# Designing an antibody against a Streptomyces acyl carrier protein

The target is an acyl carrier protein from Streptomyces: MERQELVLIIEKALSEVLERPVSGLTEETALFDELQLTSLAVLGMLMSVEEATGISVDPEGLDIDDLRTLGSFADYVEAAIREEEIHKEEGTS

The starting antibody Fv, numbered sequentially along each chain: VH: EVQLQESGPSLVKPSQTLSLTCSVTGDSGSKRAINWIRKFPGNKLEYMGYINSRGSIYYSPSLKSRISITRDTSKNQHYLQLNSVTSEDTATYYCASGSFRGPGLKYYWGQGTTLTVSS VL: DIVMTQSHKFMSTSVGHRVSITCKASQDVGKYLAWYQQKPGQSPKLLIYWASERATGVPDRFTGSGSGTDFTLTISNVQSEDLADYFCQQEDSYPYTFGGGTKLEIK

Structure prediction before any mutation:
Amino acid sequence: MERQELVLIIEKALSEVLERPVSGLTEETALFDELQLTSLAVLGMLMSVEEATGISVDPEGLDIDDLRTLGSFADYVEAAIREEEIHKEEGTS
Amino acid sequence: EVQLQESGPSLVKPSQTLSLTCSVTGDSGSKRAINWIRKFPGNKLEYMGYINSRGSIYYSPSLKSRISITRDTSKNQHYLQLNSVTSEDTATYYCASGSFRGPGLKYYWGQGTTLTVSS
Amino acid sequence: DIVMTQSHKFMSTSVGHRVSITCKASQDVGKYLAWYQQKPGQSPKLLIYWASERATGVPDRFTGSGSGTDFTLTISNVQSEDLADYFCQQEDSYPYTFGGGTKLEIK
Repeated sequence: MERQELVLIIEKALSEVLERPVSGLTEETALFDELQLTSLAVLGMLMSVEEATGISVDPEGLDIDDLRTLGSFADYVEAAIREEEIHKEEGTS
Repeated sequence: EVQLQESGPSLVKPSQTLSLTCSVTGDSGSKRAINWIRKFPGNKLEYMGYINSRGSIYYSPSLKSRISITRDTSKNQHYLQLNSVTSEDTATYYCASGSFRGPGLKYYWGQGTTLTVSS
Repeated sequence: DIVMTQSHKFMSTSVGHRVSITCKASQDVGKYLAWYQQKPGQSPKLLIYWASERATGVPDRFTGSGSGTDFTLTISNVQSEDLADYFCQQEDSYPYTFGGGTKLEIK
């Protein structure tokens, strides 16, 4: 998955959980300071990202720093995708 | 339940290297972000550095020349090394980590391990 | 480094009263401010993160407020078990520095 595609998936997930359109986001956009994302909305965002990417994200493994910016969350999701691809290769062989 | 436990020497001589271990239990994941914090006599807390779930490492500028943070994901252990210690490094050392649990953030601290630098 | 200042090193109150502990940052940290409680002989415990969000298991008598540079931890209906040191920590920019602490005493 390309980074740009992932960022757009996250942007859409943010619009859904915030119940408003968000646009003009950058990887430096602060999720809680600039977008006022709440801790409750984090679960909704994760579910939306899971639906779009097909990966499983464990909320108990999500660190507070993974949620600082759009870029840090994208890094977290990319790592989860990579981890899941490695497990599928090991499990299918 | 996630538990963190620091271990290491209680006494170190000046100019030696302090080596501490943070053992993580009760967590099914091996890649947990770990922060290192110390508390000085006189009740002052200092943030030392971290290693995140992706393996990225940060060191506080005041310690950057002397500190090393590493981990062994197969043992679920994290390590702190502090070189060339002085009496100013006498403190209680903690490892700490947080995760979202249920509707909010749960943050875990180890019990702390007290180091005295004898000089 | 961002300097975090808790102007009162000691505060005293009585059970059932309300107390407010303040924290000032040397530059704008947005909402990236945490409050910790450390009881005698214990490790720190997170009370508040992102300025106003309670950590899991924290009673609702603990509330955080503020943004930017000025932050307040308010403890309503103070209980005897609230005897502790209280620290703020900014989480905006590394290193994530702490305030000097406020020791709350219960008469």

All structures and outcomes here are computed rather than measured, and real binding may differ.

## CDR-L1 and CDR-H2

Light-chain K31 hydrogen-bonds through its backbone to target D33. If the starting design, our first parent, acquires K31G, which way does binding move?

Result: Upward, by prediction, so this becomes the parent. Glycine keeps the bond, which needs no side chain. Heavy-chain R32 gains a salt bridge with target E60, and heavy-chain F100 reaches target V42 and L62, so the benefit may be indirect.

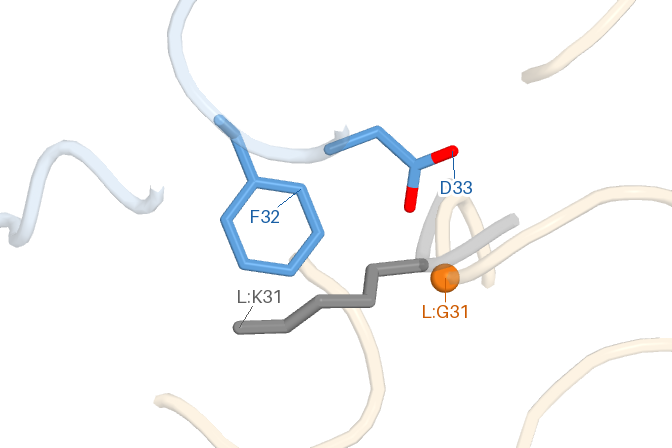
Light-chain K31G beside target F32 and D33, with the old side chain gray, the new one orange and target residues blue. Throughout, dashed lines are the polar contacts of just the one model drawn; the text follows the consensus of the predictions, so the two can differ.

Heavy-chain S53 grazes target D66 and Y76. True or false: S53K would boost affinity.

Result: False; predicted affinity falls. The lysine only brushes target G61, L62 and Y76, while heavy-chain R32 loses its salt bridge. Crowding of positive charge beside heavy-chain R54 may be responsible.

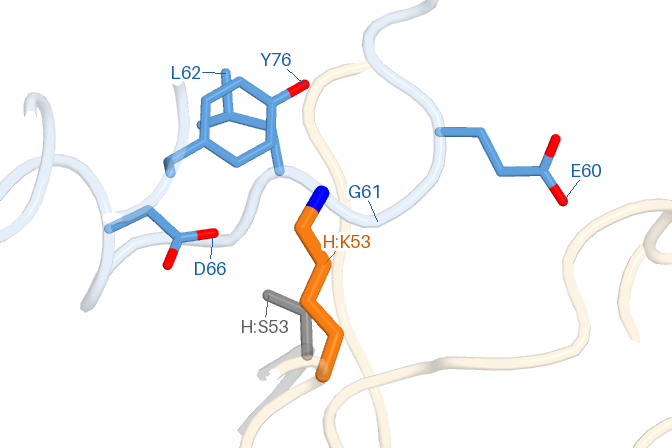
Heavy-chain S53K with target E60, G61, L62, D66 and Y76.

## CDR-H3 and the surrounding loops

Heavy-chain G98 lies lightly against target E60, L62 and D63, and heavy-chain Y108 against E60. Does G98L+Y108R compromise recognition?

Result: Yes, severely, in the prediction. The leucine packs against target I64, but the arginine finds no lasting partner, and heavy-chain S99 and F100 lose hydrogen bonds to the target backbone. Either substitution could be unsettling the loop.

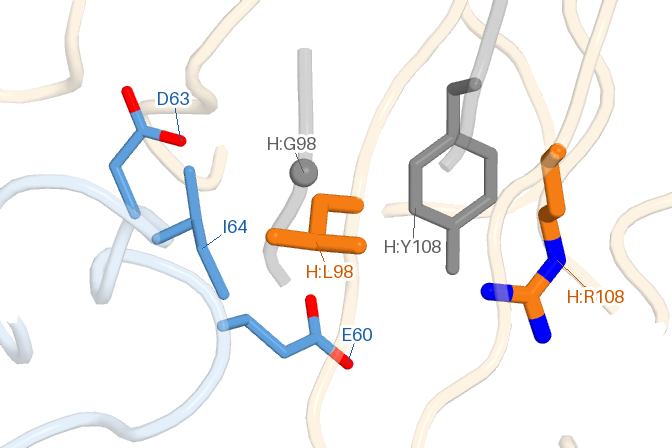
Heavy-chain G98L+Y108R with target E60, D63 and I64.

Light-chain G31 has its backbone bond to target D33, and light-chain W50 rests on target F32 and I64. Suppose the parent acquires G31Y+W50D: where does binding go?

Result: Sharply downward, by prediction. No reliable binding pose emerges, so new contacts cannot be read. Putting a carboxylate where tryptophan covered a hydrophobic patch is a plausible cause, though the tyrosine may contribute.

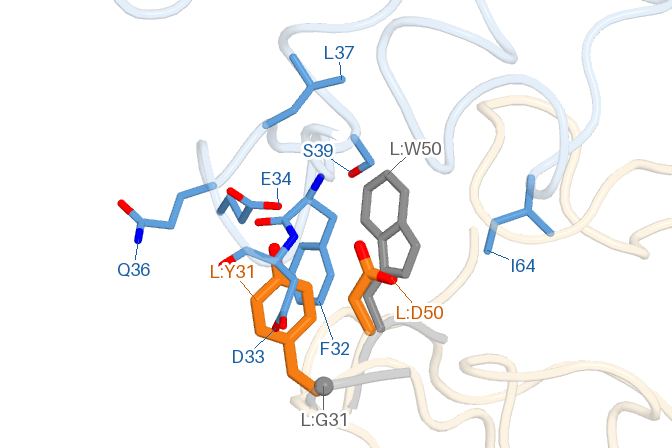
Light-chain G31Y+W50D laid onto the parent's pose, near target F32, D33, L37, S39 and I64.

Heavy-chain R32 and R101 both form salt bridges with target E60, and R32 also bonds to its backbone. True or false: R32K+R101L would raise affinity.

Result: False; modelled affinity drops. The lysine keeps the backbone bond and the leucine packs against E60, but neither pairs with its charge, which may explain the loss.

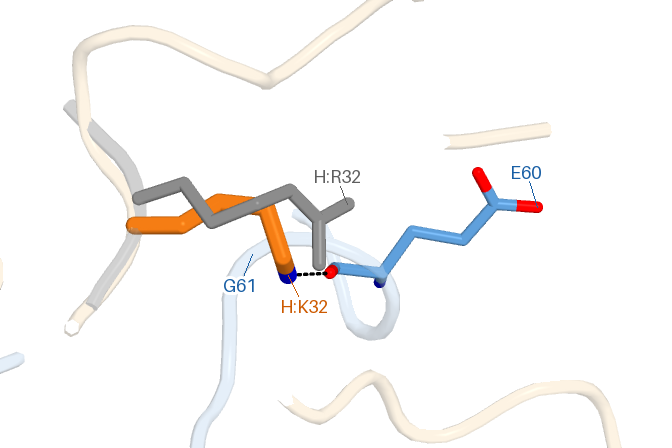
Heavy-chain R32K beside target E60 and G61.

Heavy-chain Y107 makes only glancing contact with target D63. Does Y107N impair recognition?

Result: Yes, predicted recognition suffers. The asparagine has no stable contact, and heavy-chain F100 leaves target I64. Perhaps the tyrosine supports the loop's shape.

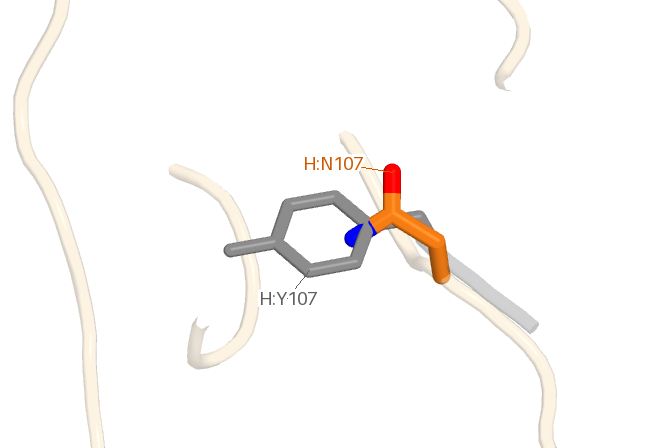
Heavy-chain Y107N, with the old binder laid onto the new pose and no target residue close enough to draw.

Heavy-chain D27 sits near the like charge of target E60, heavy-chain S99 hydrogen-bonds and packs with E60, and heavy-chain G104 skims target S39. Light-chain Y32 lies on target F32 and D33. Which way does binding move with heavy-chain D27W+S99G+G104D plus light-chain Y32V?

Result: Downward, the prediction says. The tryptophan and new aspartate find no partners, the glycine and valine make only faint contact, and the pose shifts. Lost aromatic packing may matter, but no single substitution can be blamed.

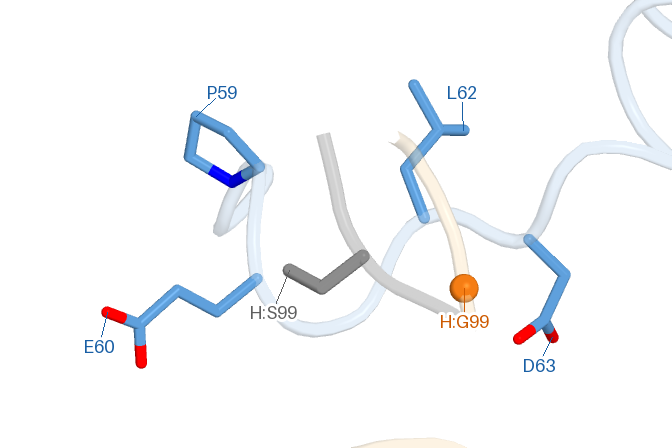
Heavy-chain S99G with target P59, E60, L62 and D63.

Heavy-chain K106, in CDR-H3, has no lasting contact with the target. True or false: K106E would strengthen binding.

Result: True; predicted affinity rises, and this design becomes the parent. The glutamate also stays clear of the target. Heavy-chain S30 gains a hydrogen bond to target D58, but the contacts do not really explain the improvement.

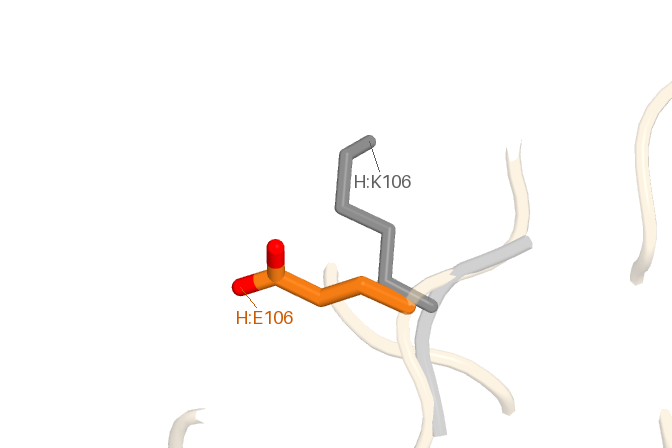
Heavy-chain K106E, with no target residue close enough to draw.

## Around target D63 to R68

Heavy-chain G98 grazes target L62 and D63, while light-chain E91 bonds through its backbone to target R68. Does heavy-chain G98D plus light-chain E91Q compromise recognition?

Result: No, modelled recognition is about unchanged, and the parent stays. The glutamine keeps the backbone bond. The aspartate packs against target D63 and I64 and bonds to the I64 backbone, but repulsion from D63 may cancel those gains.

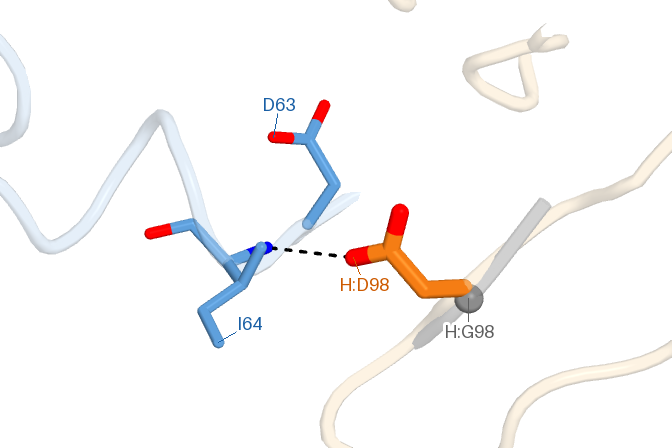
Heavy-chain G98D beside target D63 and I64.

Heavy-chain A33 packs against target D63, which heavy-chain G98 only brushes. If the parent takes on A33K+G98N, where does binding go?

Result: Upward, by prediction, and both substitutions carry forward. The lysine forms salt bridges with target D63 and D65. The asparagine makes the packing and backbone bond that aspartate did, but hydrogen-bonds to D63 without repelling it. Both seem suited to this acidic patch, though their contributions cannot be separated.

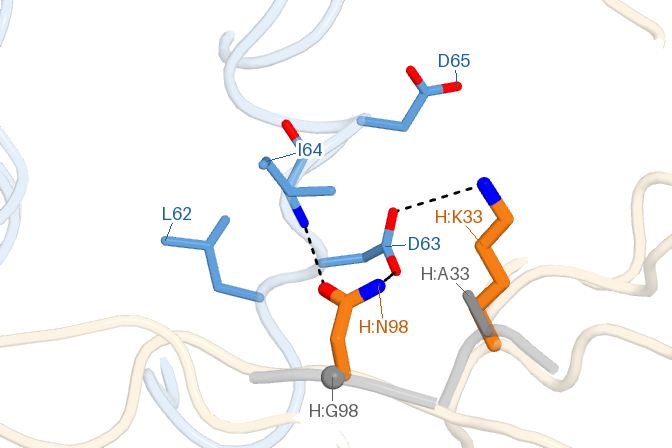
Heavy-chain A33K+G98N with target L62, D63, I64 and D65.

In the heavy chain, S53 skims target Y76, R54 pairs with target D66 and packs on A79, and S99 engages target E60. Light-chain E91 bonds to target R68. True or false: heavy-chain S53K+R54N+S99G plus light-chain E91Q would boost affinity.

Result: True; computed affinity increases, giving a new parent. K53 takes over the D66 salt bridge and bonds to the backbone of target G61, N54 lets go, and Q91 keeps its bond. G99 makes little contact, but neighbouring F100 now pairs backbone to backbone with target P59 and E60.

S53K and S99G each appeared in a poorer design earlier, so context seems to matter. Removing R54 may free D66 for the lysine.

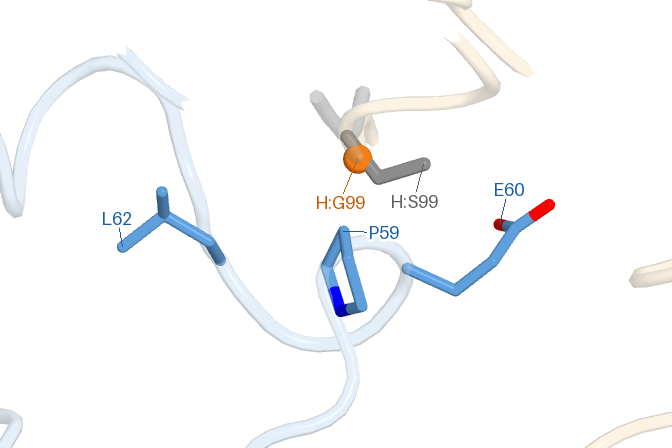
Heavy-chain S99G beside target P59, E60 and L62.

## CDR-H3 and its light-chain neighbours

Heavy-chain Y108 now packs against target E60 and hydrogen-bonds to it. Does Y108N weaken recognition?

Result: No, predicted recognition holds about level, and the parent is retained. The asparagine loses touch with E60, while heavy-chain K33 recovers a salt bridge with target D63 that the parent had lost. The tyrosine's contacts appear dispensable.

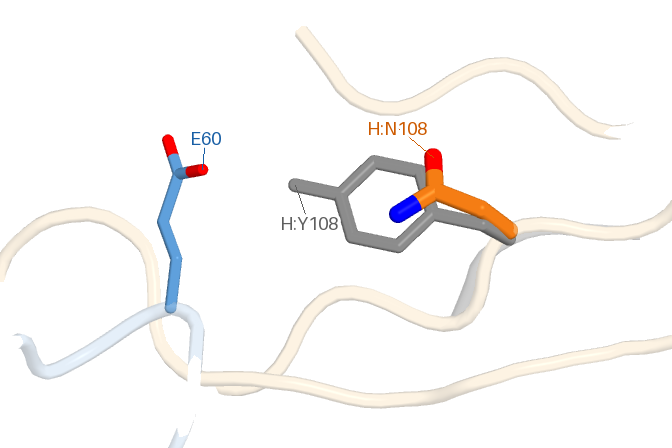
Heavy-chain Y108N beside target E60.

Heavy-chain G102 just reaches target L43. Light-chain Y96 hydrogen-bonds to target D65 and R68 and packs on D65. Which way does binding move with heavy-chain G102L plus light-chain Y96T?

Result: Steeply downward, in the model. The leucine packs against L43, but the threonine seems too short to reach either partner. Losing those bonds is a likely cost, and replacing glycine may also strain CDR-H3.

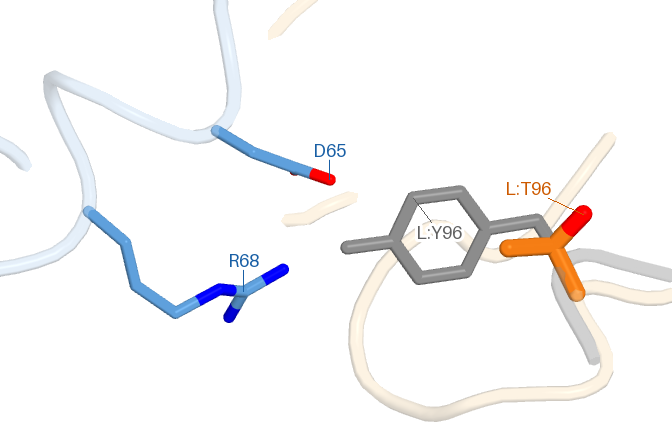
Light-chain Y96T with target D65 and R68.

Heavy-chain P103 packs on target L40 and bonds through its backbone to target S39. True or false: P103V would improve affinity.

Result: False; expected affinity stays about level, so proline remains. Valine gives up the hydrogen bond but touches both L40 and L43 of the target, apparently an even trade.

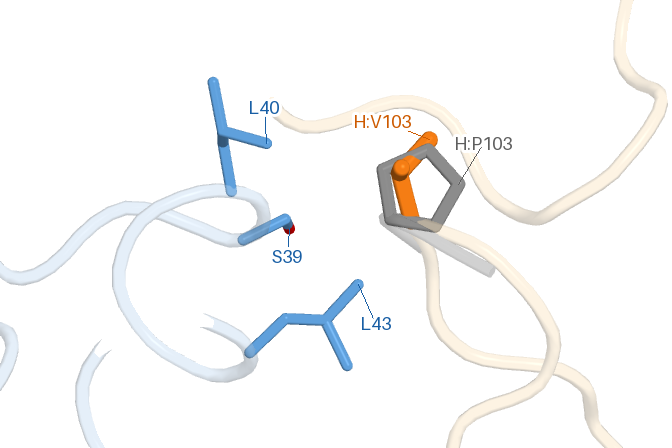
Heavy-chain P103V with target S39, L40 and L43.

Heavy-chain S28, G99 and G102 lightly touch target D58, P59/E60/L62 and L43, respectively. Light-chain Y49, a framework residue, covers target S39 and I64. Does heavy-chain S28D+G99A+G102L plus light-chain Y49K compromise recognition?

Result: Yes, predicted recognition deteriorates greatly. The aspartate has no partner, the alanine adds little, and the leucine again meets L43. The lysine bonds to S39 but abandons I64, and heavy-chain N98 loses its hydrogen bonds. Lost aromatic packing and stiffening of the loop are both plausible causes.

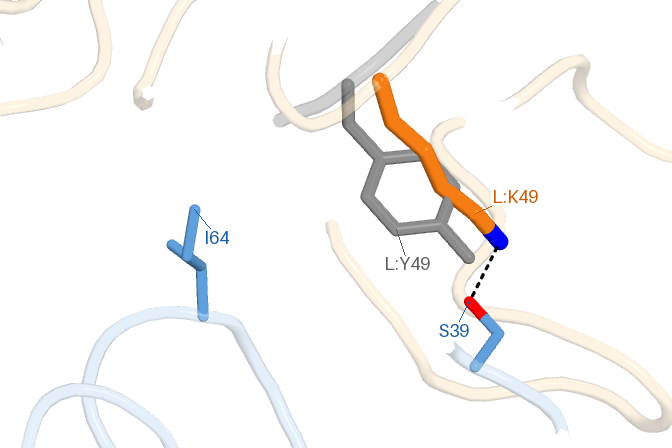
Light-chain Y49K beside target S39 and I64.

Return to heavy-chain Y108, with its packing and hydrogen bond to target E60. If the parent acquires Y108T, where does binding go?

Result: Probably nowhere; the prediction stays roughly flat, and the parent stands. Like asparagine, threonine leaves E60 while heavy-chain K33 regains target D63, again suggesting a tolerant position.

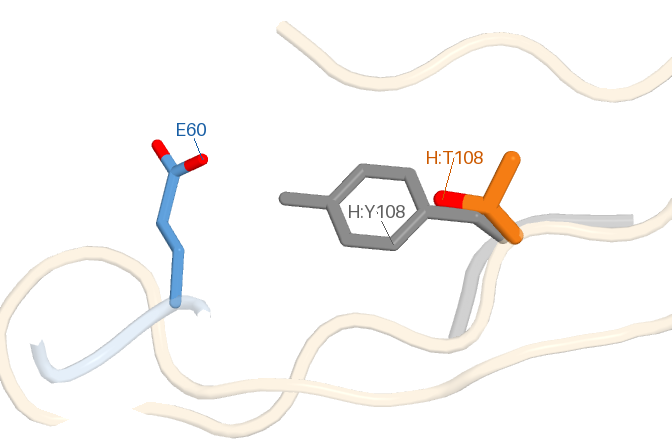
Heavy-chain Y108T beside target E60.

Heavy-chain F100 nestles among target V42, P59, L62 and L67, its backbone bonded to P59 and E60. True or false: F100Y would boost affinity.

Result: False; predicted affinity falls sharply. Tyrosine keeps the backbone pairing and adds a bond to the backbone of target S39, but loses L67, while light-chain W50 loses target L37. The hydroxyl probably fits poorly in this hydrophobic pocket.

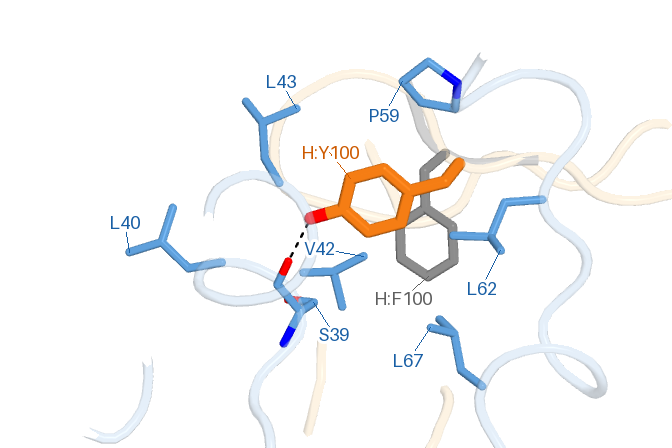
Heavy-chain F100Y among target S39, L40, V42, L43, P59, L62 and L67.

## The whole interface

The best design carries heavy-chain A33K+S53K+R54N+G98N+S99G+K106E and light-chain K31G+E91Q. It is predicted to bind far better than the start, with a confidently modelled interface.

Its sequence: VH: EVQLQESGPSLVKPSQTLSLTCSVTGDSGSKRKINWIRKFPGNKLEYMGYINKNGSIYYSPSLKSRISITRDTSKNQHYLQLNSVTSEDTATYYCASNGFRGPGLEYYWGQGTTLTVSS VL: DIVMTQSHKFMSTSVGHRVSITCKASQDVGGYLAWYQQKPGQSPKLLIYWASERATGVPDRFTGSGSGTDFTLTISNVQSEDLADYFCQQQDSYPYTFGGGTKLEIK

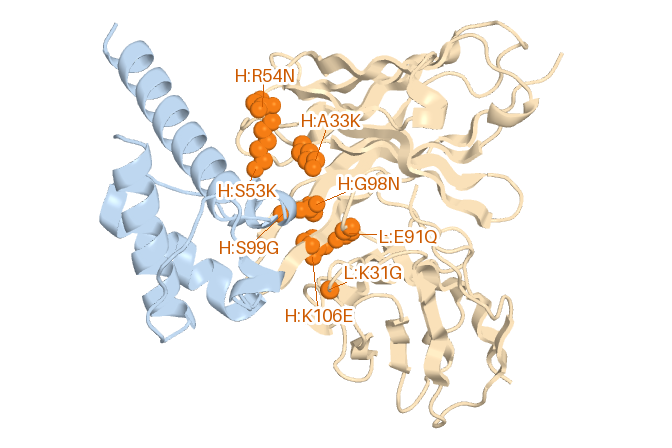
The final complex, with the target pale blue, the binder pale orange and side chains that differ from the start as orange spheres.

The predictions favor a hydrophobic core: phenylalanine at heavy-chain 100 against target V42, P59, L62 and L67, with light-chain Y32, Y49 and W50 laying aromatic rings over target F32, S39 and I64.

Around that core, they favor positive charges and hydrogen-bond donors facing the target's acidic residues. Heavy-chain K33 meets target D65, K53 meets D66, neutral N98 meets D63, and R32 bonds to the E60 backbone. Light-chain Y94 and Y96 hold target D65, while light-chain Q91, D92 and Y96 hold R68. Heavy-chain 103 and 108 tolerate some change, whereas heavy-chain 106 and 107 seem to matter despite little or no contact.

The clearest things to avoid are tyrosine at heavy-chain 100 and asparagine at 107. On less direct evidence, the predictions also discourage adjacent positive charges at heavy-chain 53 and 54, leucine at heavy-chain 98 or 102, and replacing the light-chain aromatics at 32, 49, 50 and 96.